# Nanobody substitutions against a Rhizobium DUF6894 protein

A tyrosine on a β-strand marked one side of the site, next to an extended loop and a helix bearing several acidic side chains. The target was a DUF6894 domain-containing protein from Rhizobium, possibly just one domain of it, and the binder was a 121-residue nanobody.

Target sequence: MSIFYFKTEDLDTVSLGDNGYDFPDLMSAIHEAKRLLAEMALDGIPEQSGKRLSVEVSNAQRIPIAKLSLELTISYAQT

Starting nanobody: EVQLVESGGGTVQPGGSLRLSCEVSGTDIVILAMGWDRQAPGKQRELVATIARDGTIEYADSVKGRFAISRDKDKNTVYLEMNNLKPEDTAVYYCDVGFRRIGRTDEYRSWGQGTQVTVSS

Modelled complex:
């Protein structure tokens, strides 16, 4: 078990607090970050180019070790 | 823990309107859905309206066209606008929230203490 921290940019309906969370390993913390990202996407994905939804994962020393991002790209067919 | 604070209940005449609100607070949770249930004396609690995180809305048949649910994502607040109220709408109205905890996949529900709505002449 290790402590991980999560930071999000646009999370309205999730209250993360300033607490760390115990996970068996980094991959388990990454699975939680993926789930958070998917839940944020349900609120709406930014449509403007270059805007992203993101979740940053930090270790027990609060050092960032991963960042997960989602960006929507829309390509319209010509003709 | 999850806390729900309801307001806006009261007594109105038939045909009147009320607006209920419920503010949801808590740490370490992800809100998945919000809604309203009601329970009249001697009856089972019934679903009135729900709004899911993706914006999907469902109503009980008995309130369609008269009630409108909405939410304010910034404040984790859900509203129920009740119009054209009828005596059969008299009940205790409960805010409910569906959520999960950080690091878990199990879904939980929590209800508020309830607010009385009375429709009488």
């Amino acid at each position: 078990m290790s402590i991980f921290y999560f930071k999000t940019e646009d999370l309205d309906t999730v209250s993360l607090g300033d607490n760390g969370y115990d996970f068996p390993d980094l991959m388990s913390a990454i699975h939680e970050a993926k789930r958070l990202l998917a839940e944020m996407a349900l609120d709406g994905i930014p449509e403007q180019s270059g805007k992203r939804l993101s979740v940053e994962v930090s270790n027990a020393q609060r050092i960032p070790i991963a960042k997960l991002s989602l960006e929507l790209t829309i390509s319209y067919a010509q003709t | 823990e999850v806390q729900l604070v309801e307001s806006g209940g009261g007594t109105v005449q038939p045909g009147g309107s009320l607006r209920l609100s419920c503010e949801v607070s808590g740490t370490d949770i992800v809100i998945l859905a919000m809604g309203w249930d009601r329970q009249a004396p001697g009856k089972q609690r019934e679903l009135v309206a729900t709004i899911a995180r993706d914006g999907t809305i469902e109503y009980a048949d008995s309130v369609k066209g008269r009630f409108a649910i909405s939410r304010d994502k910034d404040k984790n607040t859900v509203y129920l606008e009740m119009n054209n109220l009828k005596p059969e709408d008299t009940a205790v109205y409960y805010c409910d929230v569906g959520f999960r905890r950080i690091g878990r996949t199990d879904e939980y529900r929590s209800w508020g203490q309830g607010t009385q709505v009375t429709v009488s002449s």

Every structure and outcome here came from computational prediction, and nothing was measured in a lab. Numbering runs sequentially along each chain, without an antibody scheme.

In the starting model, the binder's CDR1 lay backbone to backbone with the target loop at S15. CDR2 met the helix around target L42 and D43, while CDR3 reached from target Y21 to E32, R35 and E39. Each trial was built on and compared with the baseline, the best design up to that point.

## Trial 1: R100→Y

Binder R100, in CDR3, formed salt bridges with target E32 and E39 while resting against the like-charged R35. Tyrosine gave a predicted loss. It hydrogen-bonded to target E32 and lay along the helix, but the pose shifted and binder D28 lost its backbone bond to target S15. The extra packing probably could not replace a positive charge between the glutamates.

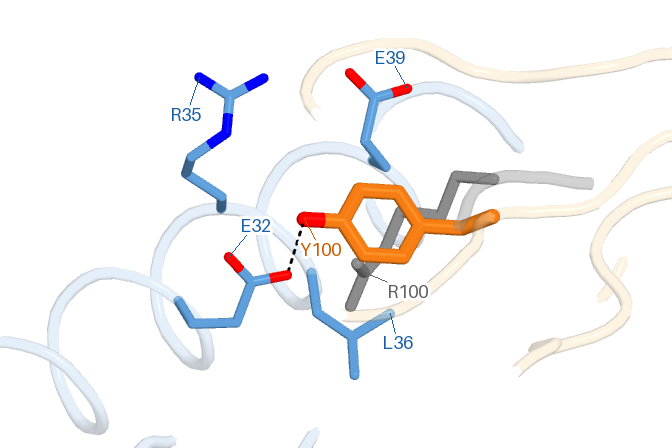
R100→Y beside target E32, R35, L36 and E39, with the old binder overlaid on the new pose, the old side chain gray, the new one orange and target residues blue. Here and below, any dashes link polar atoms that lie close in one sampled model; the text follows the consensus of the predictions, so the two can differ.

## Trial 2: R53→Y/I102→F/R104→Q

In CDR2, binder R53 paired with target D43, touched L42, and hydrogen-bonded to T13 and the E39 backbone. In CDR3, I102 sat against target L16, Y21 and E32, and R104 grazed the helix. The combination was predicted to be strongly deleterious.

Y53 kept only target L42, although binder R71 picked up the salt bridge to D43. F102 additionally reached target F6 and L36, and Q104 stayed peripheral. Lost hydrogen bonds or the bulk of the rings may have been responsible.

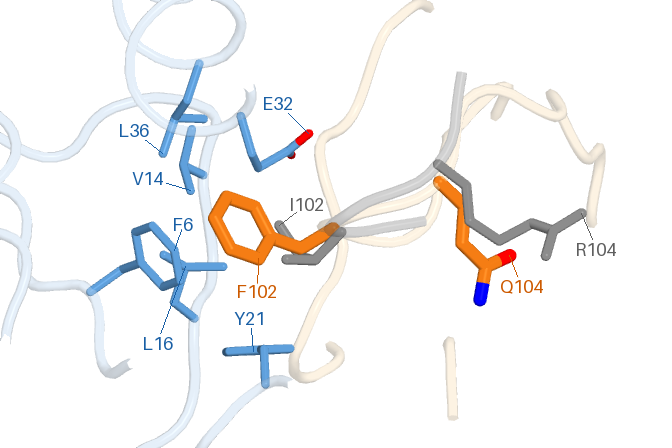
I102→F and R104→Q, with target F6, L16, Y21, E32 and L36.

## Trial 3: D28→L/V30→L/I102→L

Binder D28, in CDR1, hydrogen-bonded to target Y21 and the S15 backbone. Nearby V30 touched target E39, and I102 lay against target L16, Y21 and E32. Placing leucine at all three brought a large predicted loss. The binder could not be placed reliably, so no contacts explained the result, though leucine lacks aspartate's ability to accept side-chain hydrogen bonds.

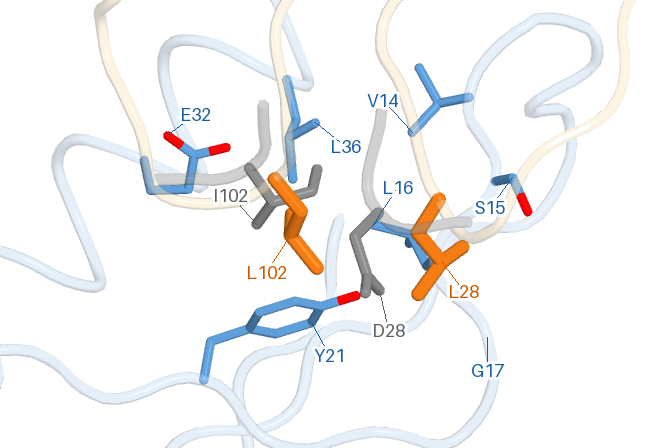
I102→L and D28→L overlaid on the baseline pose, near target S15, L16, Y21 and E32.

## Trial 4: I102→H

Histidine replaced binder I102 at its contact with target L16, Y21 and E32. The predicted loss was large, and the binding pose became uncertain. A flat, polar ring may have been a poor match for this mostly hydrophobic patch.

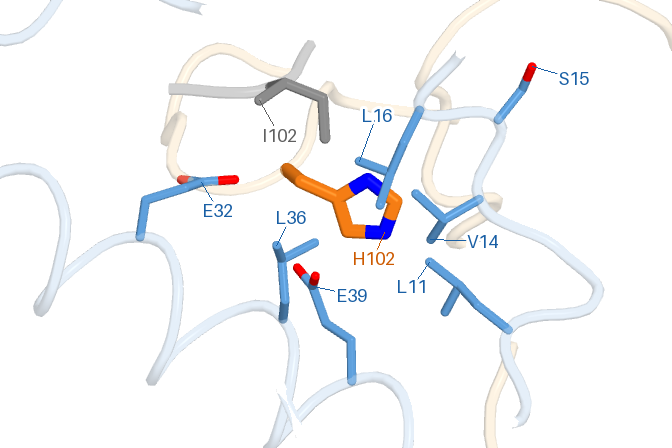
I102→H overlaid on the baseline pose, near target L16, E32 and L36.

## Trial 5: V30→N

Binder V30, which leaned on target E39, became asparagine. This was predicted to be strongly deleterious, and no dependable pose emerged. With target V14 and L36 nearby, the amide may have been partly buried without hydrogen-bond partners to replace water.

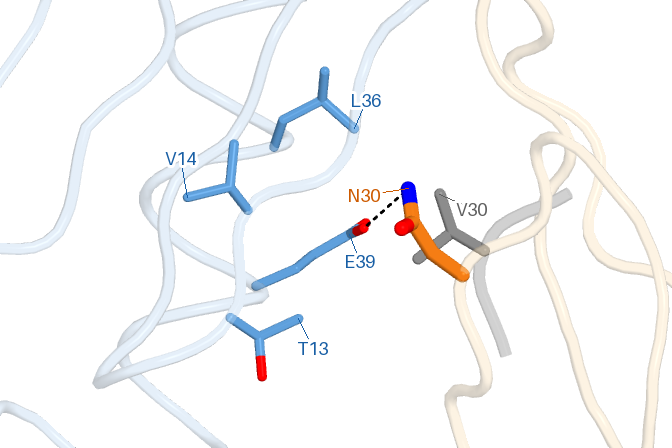
V30→N among target T13, V14, L36 and E39.

## Trial 6: R100→H

Histidine took the place of binder R100 between target E32 and E39. A large predicted loss followed, leaving the complex poorly defined. Histidine is shorter than arginine and mostly uncharged at neutral pH, so it probably could not bridge the glutamates.

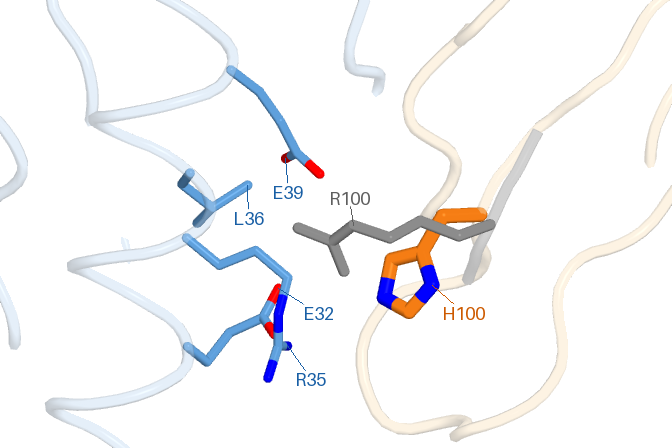
R100→H overlaid on the baseline pose, with target E32, R35, L36 and E39.

## Trial 7: R104→K

Binder R104 made only glancing contact with target E32 and R35. Lysine was predicted to be neutral and was not kept. K104 hydrogen-bonded to target R35 through its own backbone, and binder D74 no longer sat near the like-charged target D12. Exchanging one positive side chain for another at the rim presumably changed little.

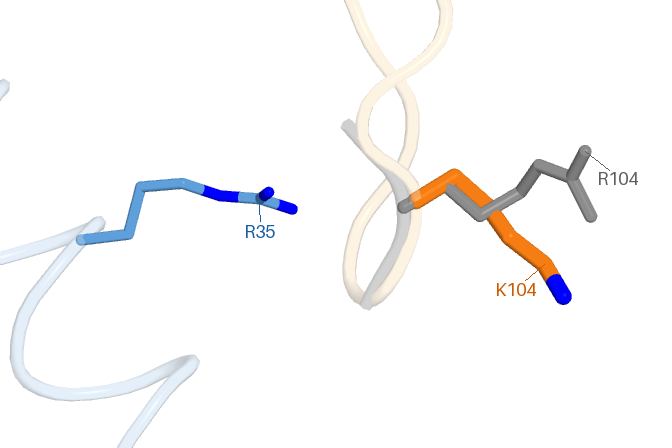
R104→K beside target R35.

## Trial 8: I102→L

Binder I102, nestled against target L16, Y21 and E32, was exchanged for its isomer. The substitution was predicted to be deleterious. L102 retained those partners and added target L36, while binder V30 lost touch with target E39. Since size and hydrophobicity hardly changed, the position of the side-chain branch probably mattered.

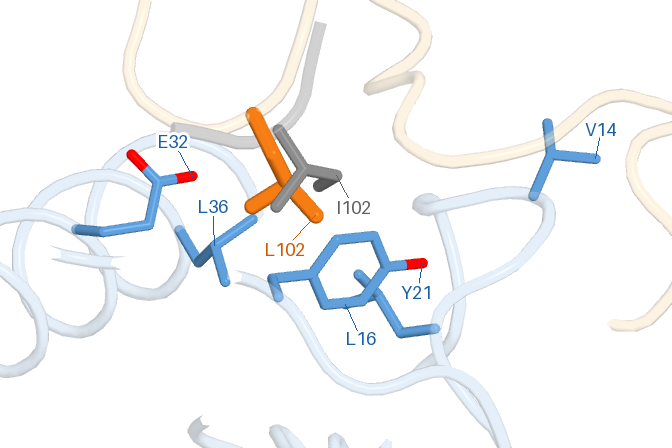
I102→L with target V14, L16, Y21, E32 and L36.

## Trial 9: R53→E/R100→K/I102→L

Binder R53 and R100 supplied the salt bridges to the target helix, and I102 covered target L16 and Y21. Together, these substitutions produced a large predicted loss, with no trustworthy pose. E53 may have been repelled by target E39 and D43, but I102→L was already unfavorable alone, and the effect of the shorter lysine could not be separated.

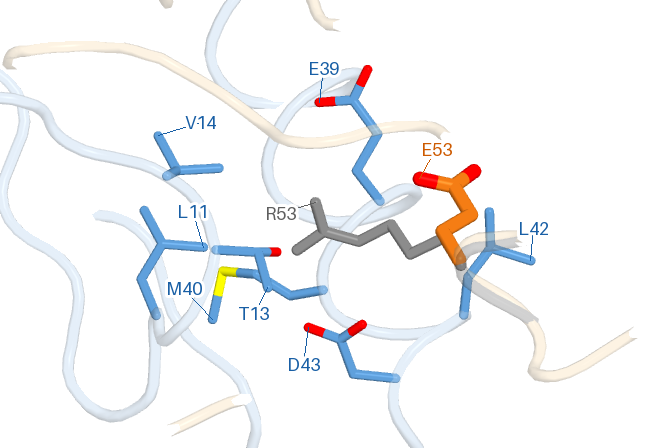
R53→E overlaid on the baseline pose, near target T13, E39, L42 and D43.

## Trial 10: D28→E/I31→P/I102→L

Binder D28 bonded to target S15 and Y21, its CDR1 neighbor I31 brushed target T13, and I102 occupied the hydrophobic patch. This set was predicted to be strongly deleterious, and its contacts were too uncertain to read. Proline restricts the backbone and lacks an amide hydrogen, so it may have disturbed CDR1 pairing on top of any cost from the other substitutions.

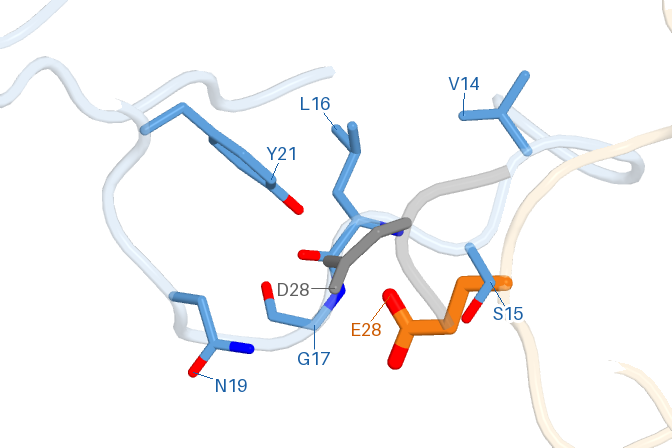
D28→E overlaid on the baseline pose, near target S15, G17, N19 and Y21.

## Trial 11: R53→I/G103→N/T105→S

Binder R53 made polar contacts with target T13, E39 and D43. In CDR3, the G103 backbone bonded to target E32, and T105 skimmed target R35. The result was a predicted gain, and all three substitutions entered the baseline.

I53 fitted against target E39, L42 and D43, while binder framework residue R71 took over the D43 salt bridge. N103 kept the bond to target E32, touched F23 and bonded to the D22 backbone. Elsewhere, binder D28 gained a bond to the target G17 backbone, and binder N76 met target D12. Compact packing at position 53 with the charge pairing preserved was a plausible cause, though this trial isolated no substitution.

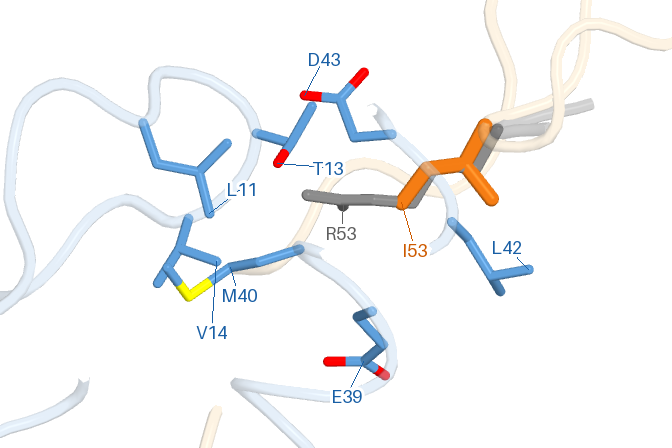
R53→I with target T13, E39, L42 and D43.

## Trial 12: T27→Q/V30→H/R100→D

In the new baseline, CDR1 residue T27 bonded to the target G17 backbone, V30 touched target V14 and E39, and R100 bridged target E32 and E39. Replacing them led to a large predicted loss and an unresolved pose. An aspartate between the glutamates would be expected to repel them, and histidine may have crowded the valine's space.

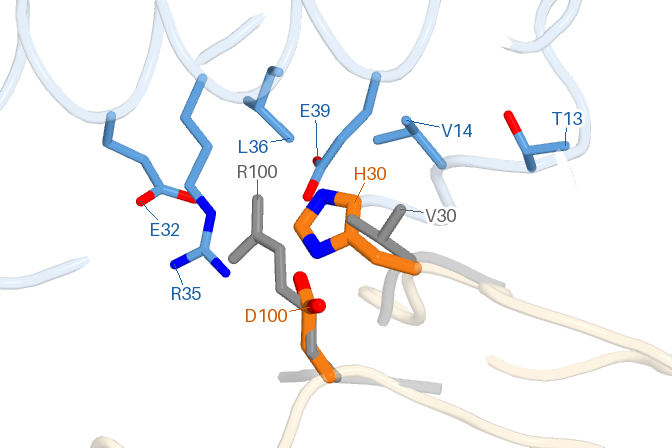
R100→D and V30→H overlaid on the baseline pose, near target V14, E32, R35 and E39.

## Trial 13: I29→A/I53→V/D54→T

Binder I29, in CDR1, shared a backbone hydrogen bond with target S15. I53 rested on target E39, L42 and D43, and adjacent D54 lightly touched target L42. The variant was predicted to be strongly deleterious. No reliable pose showed why, but shortening the isoleucines might have loosened interface packing or the support beneath CDR1.

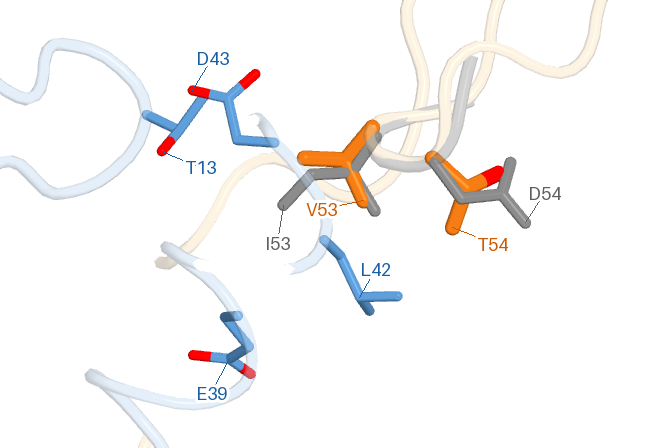
I53→V and D54→T overlaid on the baseline pose, near target T13, E39, L42 and D43.

## Trial 14: N103→G

Binder N103, which contacted target D22, F23 and E32, reverted to glycine. The reversal was predicted to be beneficial and was carried forward. G103 retained only the backbone bond to target E32, so the contacts did not explain the gain. Glycine's flexibility may have let CDR3 turn with less strain.

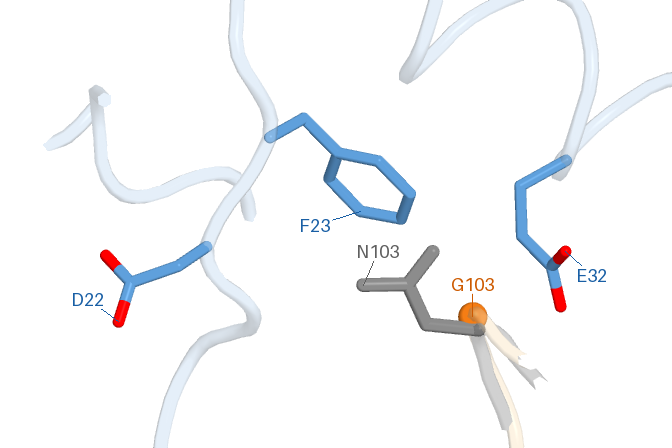
N103→G with target D22, F23 and E32.

## Trial 15: I29→M

Binder I29 engaged target S15 through its backbone. Methionine made no appreciable predicted difference, and the baseline stood. M29 preserved that bond, although binder G26 lost its own to target S15. A main-chain contact could plausibly tolerate another sizeable hydrophobic side chain.

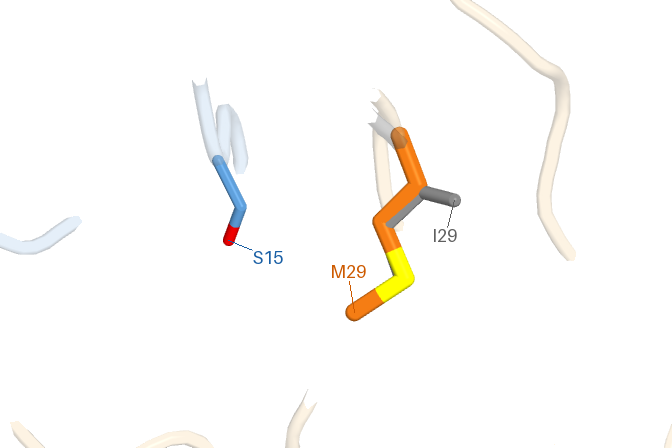
I29→M beside target S15.

## Trial 16: I102→T

In this baseline, binder I102 touched target F6 as well as L16, Y21 and E32. Threonine caused a large predicted loss, with no credible placement of the binder. It branches at the same carbon as isoleucine but is smaller and polar, suggesting that the patch needed hydrophobic bulk as well as shape.

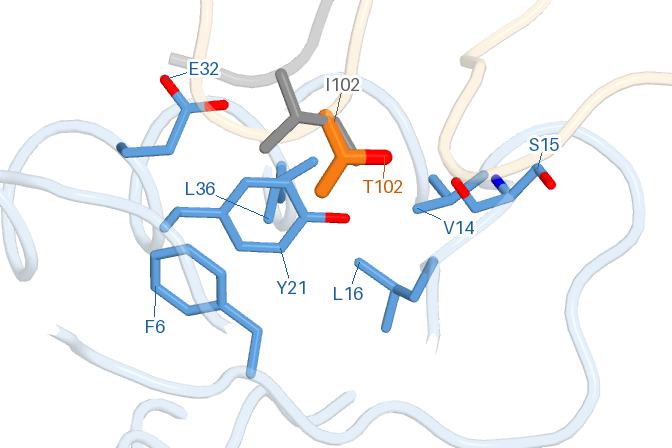
I102→T overlaid on the baseline pose, near target F6, L16, Y21 and E32.

## Final design: R53→I/T105→S

The best design overall: EVQLVESGGGTVQPGGSLRLSCEVSGTDIVILAMGWDRQAPGKQRELVATIAIDGTIEYADSVKGRFAISRDKDKNTVYLEMNNLKPEDTAVYYCDVGFRRIGRSDEYRSWGQGTQVTVSS

This design, reached in trial 14, represented a predicted gain over the start, and its interface was modelled with moderate confidence. Position 53 was more closely engaged than 105 and seemed the likelier contributor, but neither substitution was tried alone.

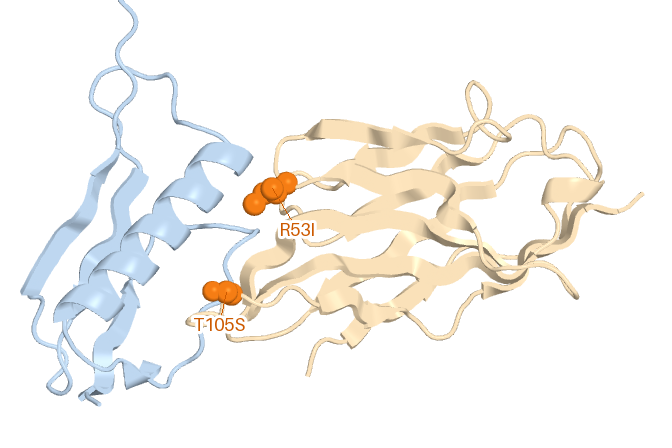
The final complex, with the target pale blue, the binder pale orange and the R53→I/T105→S side chains as orange spheres.

## What this target wants from a binder

The predictions favored arginine at binder position 100 between target E32 and E39, isoleucine at 102 against target F6, L16 and Y21, and valine at 30 beside target V14 and E39. Glycine was preferred to asparagine at 103, despite touching less of the target. Single substitutions supported each preference.

With less direct evidence, they favored isoleucine at binder position 53 against target L42, with binder R71 pairing with target D43. The best model also kept the CDR1 backbone bonded to target T13 and S15, and binder D28 bonded to target Y21. Conservative changes at binder positions 29 and 104 were tolerated.

The predictions argued against polar side chains at binder positions 30 and 102, even leucine at 102, and trading the charge at 100 for an aromatic ring. Acids facing the target helix and proline in CDR1 also looked risky, though they appeared only in combinations.